# Designing a nanobody against a RidA family protein

Our target is a RidA family protein from Actinomycetes.

Target sequence: MSVTLTNPAGMPTPIPLGLYKHVAVATGTRTVTLAGQVGWNSEGVLVSDTLGGQLVQSFRNVRTGLESVGATFDDLVRVTIYAARWSPDMTEEFDTAIADVRREMGWSPAPLALIGVDILYIPEIRVEVEATAVLP

Starting nanobody, numbered sequentially rather than by an antibody scheme: QVQLVESGGALVQPGGSLRLSCAASGFTLYYGRVRWYRQAPGKEREWVAGMIPAYNYTSYEDSVKGRFTISRDDARNTVYLQMNSLKPEDTAVYYCNVFVEDVYWGQGTQVTVSS

Structure prediction before any mutation:
């Protein structure tokens, strides 16, 4: 495994504990970056009007992109999630979607940011996922 | 072994009060996100209140603000929902939901508000 994930002493405990780690150290020669992924399927159709449904599809698209170069979620070093019009009442839907991703695709708790924004590409897009991986 | 147990659901009169408990075993609530949901018959489950214990952060759905209070007892690994000024529309099964290492749900506790 080319990626080591840690929570160094002196940093806050991640909340929730299983969602991310603070630090990723990767050893490898190839950096894999993806365009931001939204809830469109391979036919360009938005698969759901919900944040949760779109988040799961966004990660399916990330998986497809990673697989195209021989990477998996275990190779991720950074994930950034933008959520349109984020509010605390979306937390359960977000967490449930992450649990669904973990069940369907696996999950490496790479360093993660969740950032609320006013609008993404168009108003119907509820979430966008950026991901970076490193390969040997 | 992971378990969430809700308790405290009962039949109460309109205007009454009730305190729900969500006790966890097998993991520590302090490092997670804790939420209360409710589901009335024939309706979808809806979020009611949330807490991030480590940051002492709480949030509430608009219709329960000022009436419901979420709190915690870290020594008992338990989160509470104090429900005051109860209305018939608060009638539902109330669920505790927690994300720590994974997402966990309790089995629910029934709250009924009627004369």
């Amino acid at each position: 495994m080319s990626v080591t994930l840690t929570n160094p002493a002196g940093m806050p405990t991640p909340i929730p504990l299983g969602l991310y780690k603070h630090v990723a150290v990767a050893t490898g020669t190839r950096t894999v970056t993806l365009a931001g992924q939204v809830g469109w399927n391979s036919e360009g159709v938005l698969v759901s009007d919900t944040l949760g449904g779109q988040l799961v599809q966004s990660f399916r698209n990330v998986r497809t992109g990673l697989e195209s170069v021989g990477a998996t979620f275990d190779d991720l070093v950074r994930v950034t999630i933008y959520a349109a019009r984020w509010s605390p009442d979306m937390t359960e839907e977000f967490d449930t979607a992450i649990a669904d991703v973990r069940r369907e695709m696996g999950w490496s708790p790479a360093p993660l940011a969740l950032i609320g924004v006013d609008i993404l590409y168009i108003p119907e897009i509820r979430v966008e996922v950026e991901a970076t991986a490193v390969l040997p | 072994q992971v378990q969430l147990v809700e308790s405290g659901g009962a039949l109460v009169q309109p205007g009454g009060s009730l305190r729900l408990s969500c006790a966890a075993s097998g993991f520590t609530l302090y490092y997670g996100r804790v939420r209360w949901y409710r589901q009335a018959p024939g309706k979808e489950r809806e979020w009611v209140a949330g807490m991030i214990p480590a940051y002492n952060y709480t949030s509430y759905e608009d219709s329960v603000k000022g009436r419901f209070t979420i709190s915690r007892d870290d020594a008992r690994n338990t989160v509470y929902l104090q429900m005051n000024s109860l209305k018939p529309e608060d009638t539902a099964v109330y669920y505790c939901n927690v994300f720590v290492e994974d997402v966990y749900w309790g089995q629910g506790t029934q709250v009924t508000v009627s004369s």

All structures and binding effects here are computed rather than measured, so however plausible, they remain predictions.

## 1. R33N

We begin in the nanobody's CDR1, where R33 lies against target P16 and T91 and forms a salt bridge with target D95. Predicted binding under R33N is improved, and this variant becomes our reference.

The asparagine only grazes those residues. Meanwhile, in CDR3, a backbone hydrogen bond from binder E101 to target L17 replaces one from binder V100 to target G18. Perhaps a compact polar side chain lets the nanobody settle differently.

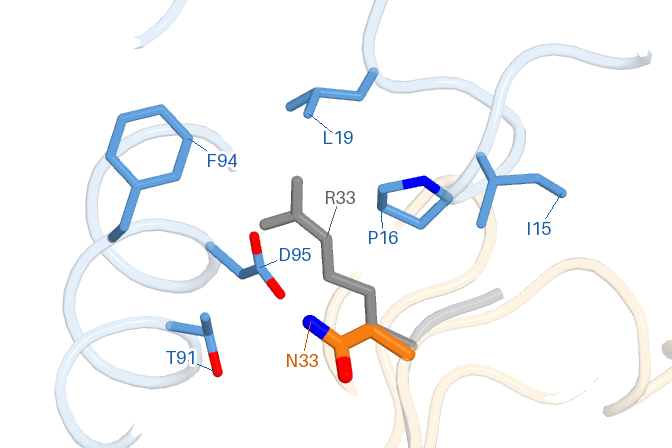
R33N near target P16, T91 and D95, with the old side chain gray, the new one orange and target residues blue. Only one of the repeated predictions is pictured each time, with dashes for its possible hydrogen bonds; the discussion ignores those that don't recur across predictions.

## 2. N33S + R35A + Y55S

Besides N33, we change binder R35, which hydrogen-bonds to target T91, contacts E92 and pairs with D95, and CDR2's Y55, which rests on target I15. Together, the mutations seem to diminish predicted affinity sharply.

No reliable binding pose emerges. Every side chain shrinks, so lost contact is plausible, but we cannot single out a culprit.

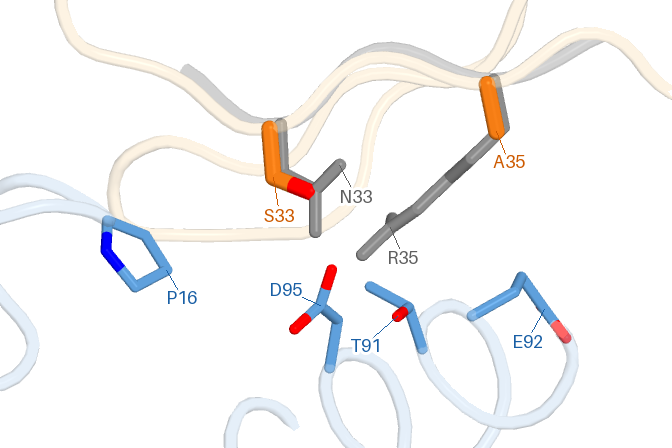
R35A and N33S near target P16, T91, E92 and D95.

## 3. R35E

Now we change only binder R35, the salt-bridge partner of target D95. Relative to the reference, R35E is predicted to be highly detrimental to binding.

The complex cannot be modelled with confidence. The likely reason is repulsion: we have put a negative charge beside E92 and D95 on the target's helix.

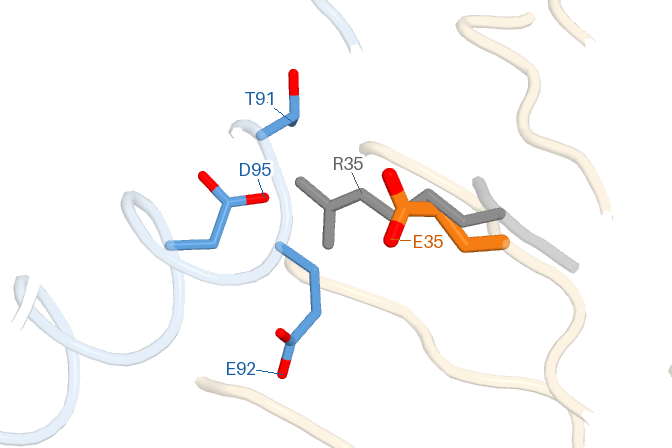
R35E near target T91, E92 and D95.

## 4. Y31R + Y55E + F99A

Binder Y31 lies along target T13, I15 and L17, with a backbone hydrogen bond to L17. Binder Y55 touches target I15, and CDR3's F99 meets target P16, L19 and D95. If I had to sum up the prediction, it'd be much worse.

We get no dependable pose. Removing these aromatic rings together probably leaves the target's greasy loop poorly covered.

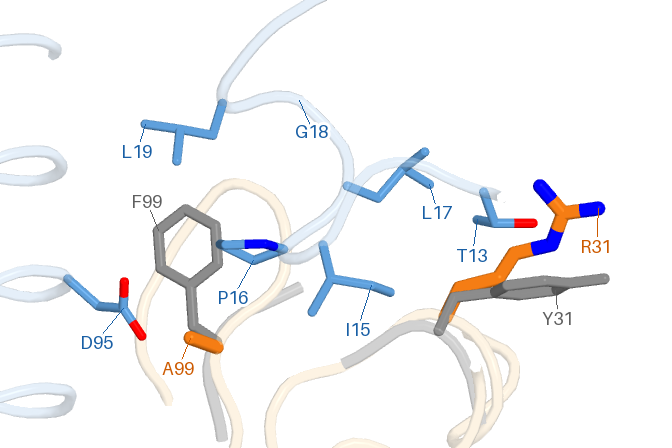
Y31R and F99A near target T13, I15, P16, L17, L19 and D95.

## 5. N33F + T58K + V103L

On the binder, N33 skims the target, T58 in CDR2 makes no consistent contact, and V103 in CDR3 leans on target D95. Predicted binding under this combination is severely impaired.

The variant finds no convincing placement. A ring at binder position 33 might be a poor fit, though the mutations are confounded.

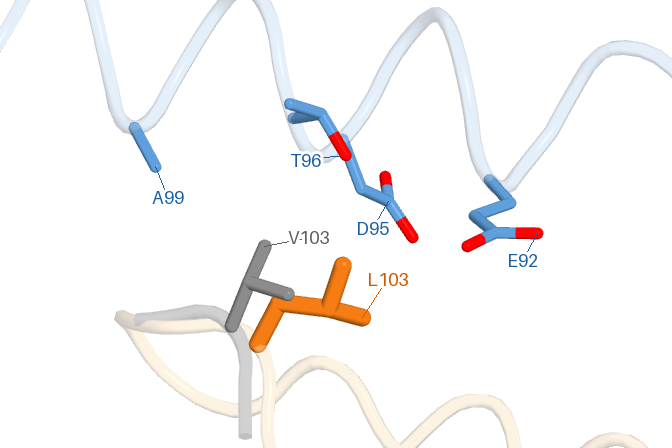
V103L near target E92, D95, T96 and A99.

## 6. V103L

Let's take V103L alone, replacing the binder valine that touches target D95. It seems to leave predicted affinity intact, and we keep the reference.

The leucine contacts target T96 instead, apparently an even trade. That points to N33F, T58K or the combination as the previous variant's problem.

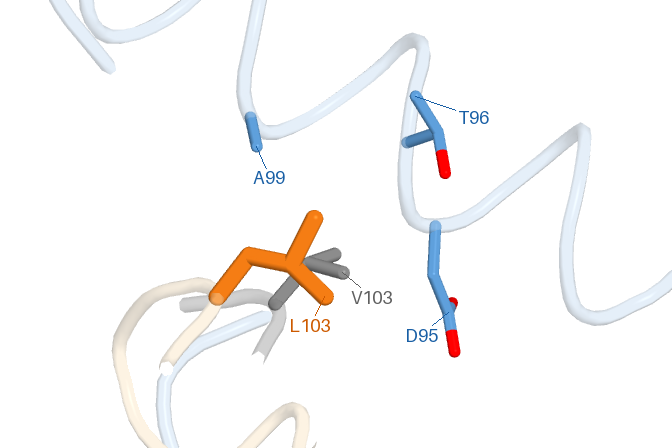
V103L near target D95, T96 and A99.

## 7. E101L + D102V

Binder E101 lies against target L17, and its backbone hydrogen-bonds to target L17 and R102. Binder D102 makes a salt bridge with target R103. Relative to the reference, E101L + D102V is predicted to be detrimental to binding.

The pose becomes uncertain. These CDR3 acids may suit the nearby target arginines better than hydrophobic residues do.

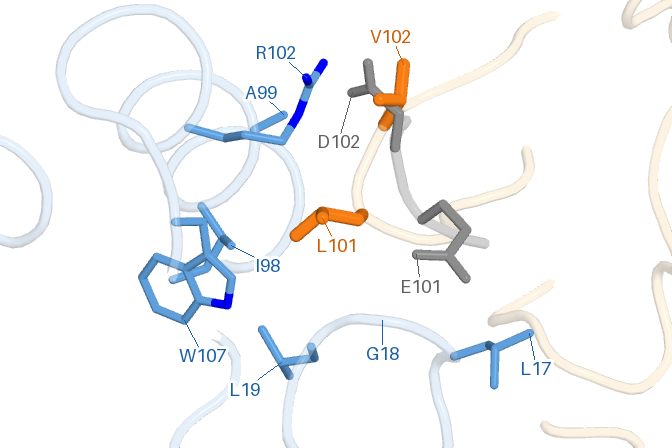
E101L and D102V near target L17, G18, L19 and R102.

## 8. V100M

Next door, binder V100 rests on target L17. My word for V100M's predicted binding would be better, so it joins the reference.

Methionine keeps that contact and adds a backbone hydrogen bond to target R102. Binder N33 now hydrogen-bonds to target D95, and binder F99 reaches target I98 and R102. Binder E101 loses its packing on target L17, and binder D102 its salt bridge. I suspect the gain comes from reseating CDR3, more than from methionine itself.

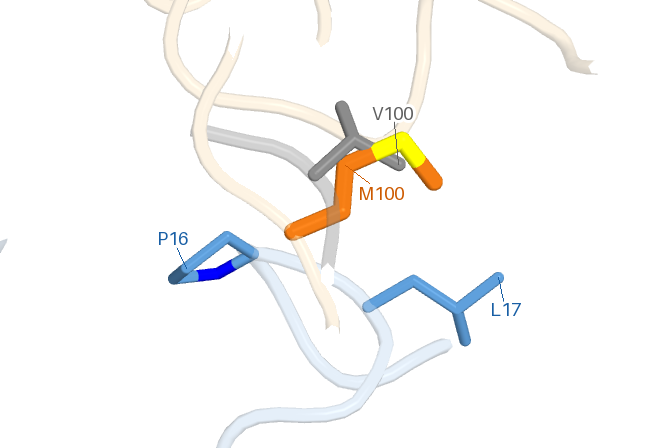
V100M near target P16 and L17.

## 9. R35F + M100S

In this reference, binder R35 touches target E92 and pairs with D95, while binder M100 contacts target L17 and bonds through its backbone to target R102. Predicted binding under R35F + M100S is greatly improved, and we carry both forward.

The phenylalanine spreads across target T91, E92 and D95. The serine lets go of L17 but keeps the backbone bond. Binder I52 gains contact with target T91, and binder E101 packs against target L17 again. The salt bridge is apparently dispensable, perhaps because a ring covers the helix well, but neither mutation is tested alone.

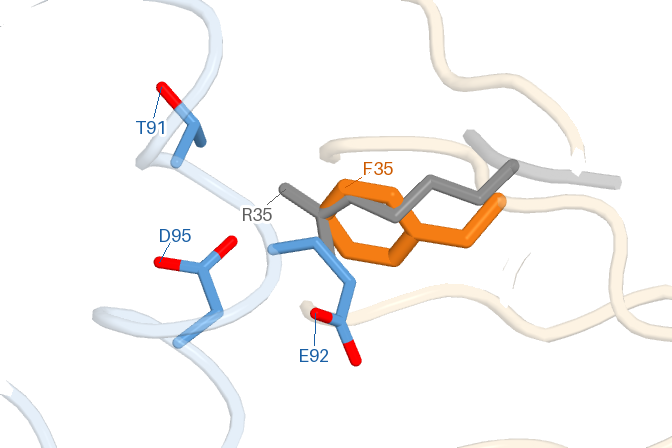
R35F near target T91, E92 and D95.

## 10. N33A

By now, binder N33 touches target P16 and hydrogen-bonds to target D95. N33A seems to diminish predicted affinity drastically.

No trustworthy pose remains. Alanine cannot make that hydrogen bond, which suggests that asparagine offers more than modest size.

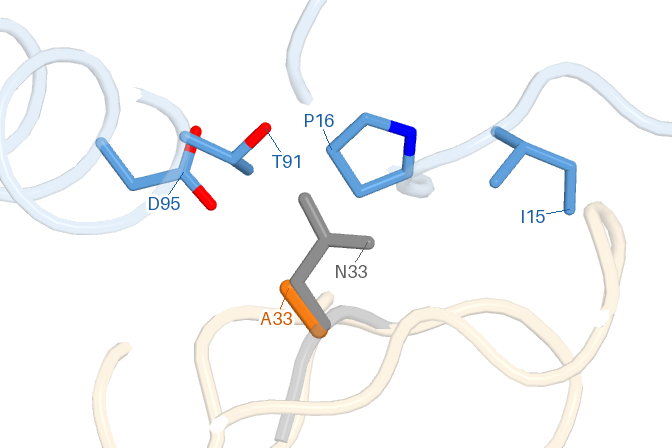
N33A, laid onto the earlier design's pose, near target I15, P16, T91 and D95.

## 11. F99K

Binder F99 spans the target's loop and helix, touching P16, D95, I98, A99 and R102. Relative to the reference, F99K is predicted to be neutral for binding, so phenylalanine stays.

Lysine contacts target D95 and T96, and binder S100 loses its backbone bond to target R102. Positive charge near the acidic helix may compensate, although no salt bridge appears.

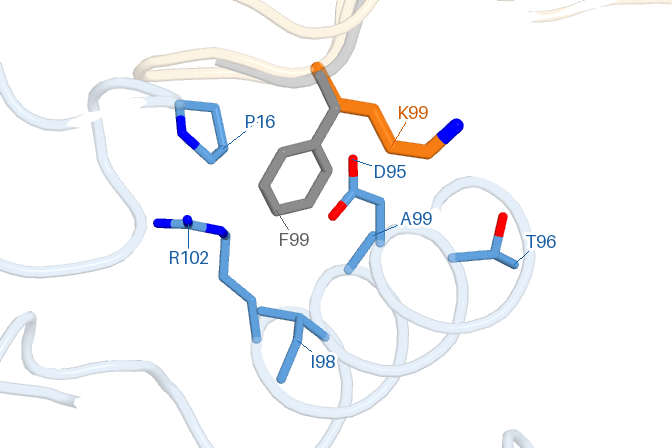
F99K near target P16, D95, T96, I98, A99 and R102.

## 12. A54N

Over in CDR2, binder A54 sits against target I15. In short, the prediction for A54N is far worse.

Asparagine still touches I15, but binder Y55 loses that contact, binder N33 leaves target P16, and binder S100 loses its bond to target R102. Binder D102 does gain a salt bridge with that arginine. A larger, polar group against the isoleucine probably nudges the interface out of place.

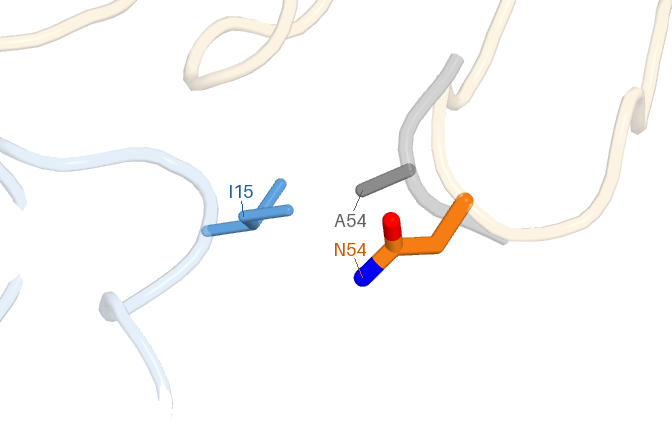
A54N near target I15.

## 13. F99R

We return to binder F99, lying between target P16 and the helix. Predicted binding under F99R is strongly impaired.

Arginine forms a salt bridge with target E92, hydrogen-bonds to its backbone and to T96, and touches D95. Binder I52 loses target T91. More polar bonds evidently guarantee nothing. Lysine gives up the ring's contacts too, so these changes don't fully explain the difference between them.

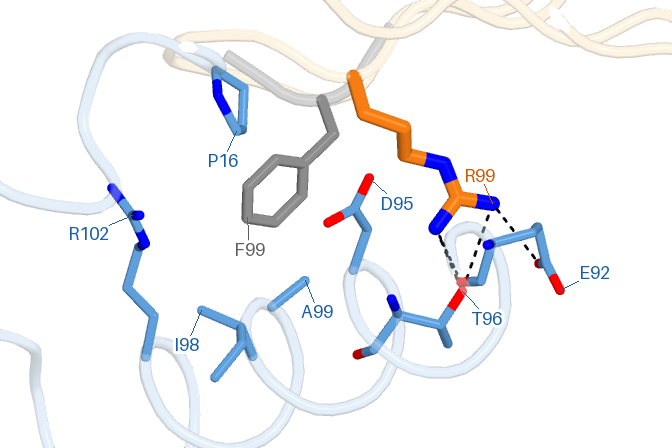
F99R near target P16, E92, D95, T96, I98 and R102.

## 14. T28D + Y30W + Y31L

In CDR1, binder T28 has no stable contact, Y30 brushes target I15, and Y31 covers target T13, I15 and L17. This combination seems to enhance predicted affinity, and becomes the reference.

The aspartate makes no lasting contact, and the tryptophan only brushes I15. Leucine keeps I15, L17 and the backbone bond to L17, but releases T13. Binder Y55 also leaves I15. Leucine may suit this hydrophobic loop, but the contacts neither explain the gain nor assign the credit.

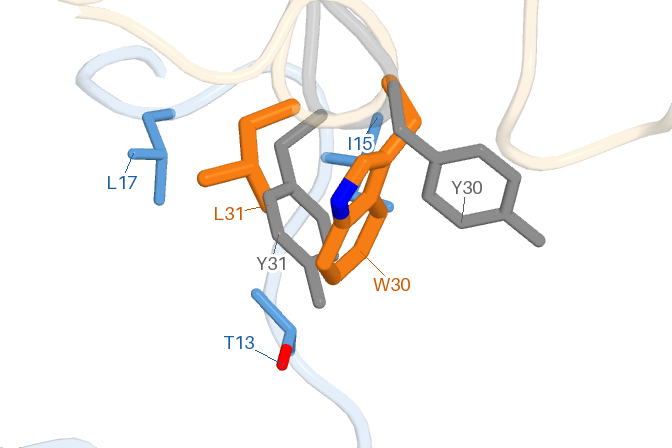
Y31L and Y30W near target T13, I15 and L17.

## 15. F99K

With the new CDR1, binder F99 still touches target P16, D95, I98, A99 and R102. Here F99K is predicted to be neutral for binding, and the reference stands.

Lysine again settles on target D95 and T96, this time with binder F35 losing target T91. Its tolerance in both backgrounds suggests that the ring is not essential.

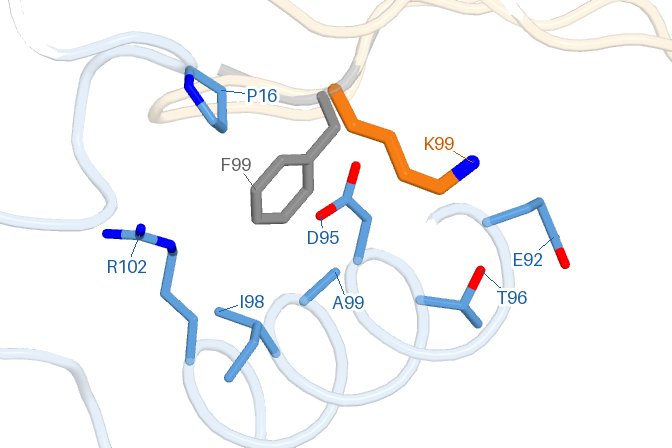
F99K near target P16, E92, D95, T96, I98 and R102.

## 16. N33G + F99L + S100R

Binder N33 and F99 both contact target P16 and D95, and binder S100's backbone bonds to target R102. I'd sum up this variant's prediction as much worse.

It yields no credible pose. Losing the asparagine could be enough, given N33A, though a new arginine near target R102 may also contribute.

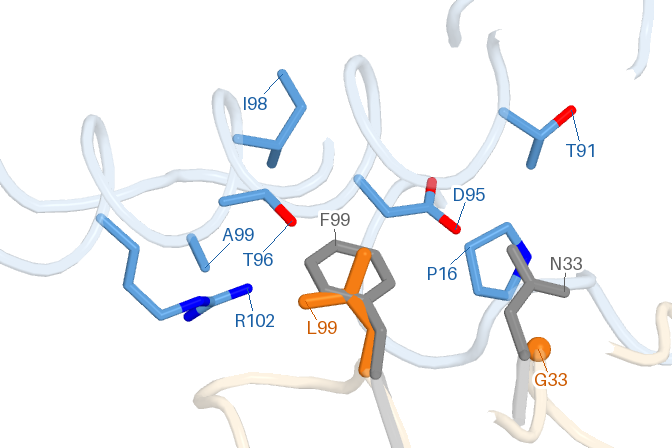
F99L and N33G near target P16, T91, D95, I98 and R102.

## What this target wants

Our best design is variant 14, carrying T28D + Y30W + Y31L + R33N + R35F + V100S relative to the start. Its predicted binding is far better than the starting nanobody's, and its interface is modelled confidently.

Final sequence: QVQLVESGGALVQPGGSLRLSCAASGFDLWLGNVFWYRQAPGKEREWVAGMIPAYNYTSYEDSVKGRFTISRDDARNTVYLQMNSLKPEDTAVYYCNVFSEDVYWGQGTQVTVSS

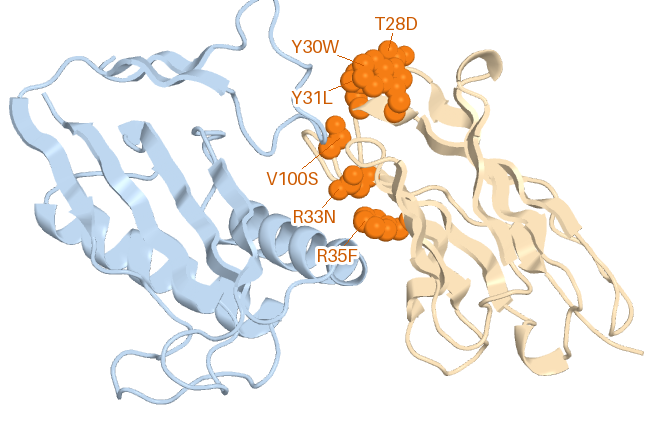
The final complex, with the target pale blue, the binder pale orange and side chains that differ from the start as orange spheres.

Against the target's I15–L17 loop, the predictions favor nonpolar side chains: leucine at binder position 31 and a small alanine at 54. The backbones of binder L31 and E101 hydrogen-bond to target L17.

Against the helix, they favor asparagine at binder position 33, bonding to target D95, and phenylalanine at 35, adopted together with serine at 100. Binder F99 links loop and helix, though lysine does about as well. Binder Y37 and W47 meet target E92, I52 meets target T91, and Y57 and S59 meet target D89, but none of these binder positions is varied.

On the binder, the predictions argue against alanine at 33, glutamate at 35, asparagine at 54, arginine at 99, and making both 101 and 102 hydrophobic. Overall, they favor close packing and well-placed hydrogen bonds over simply adding salt bridges.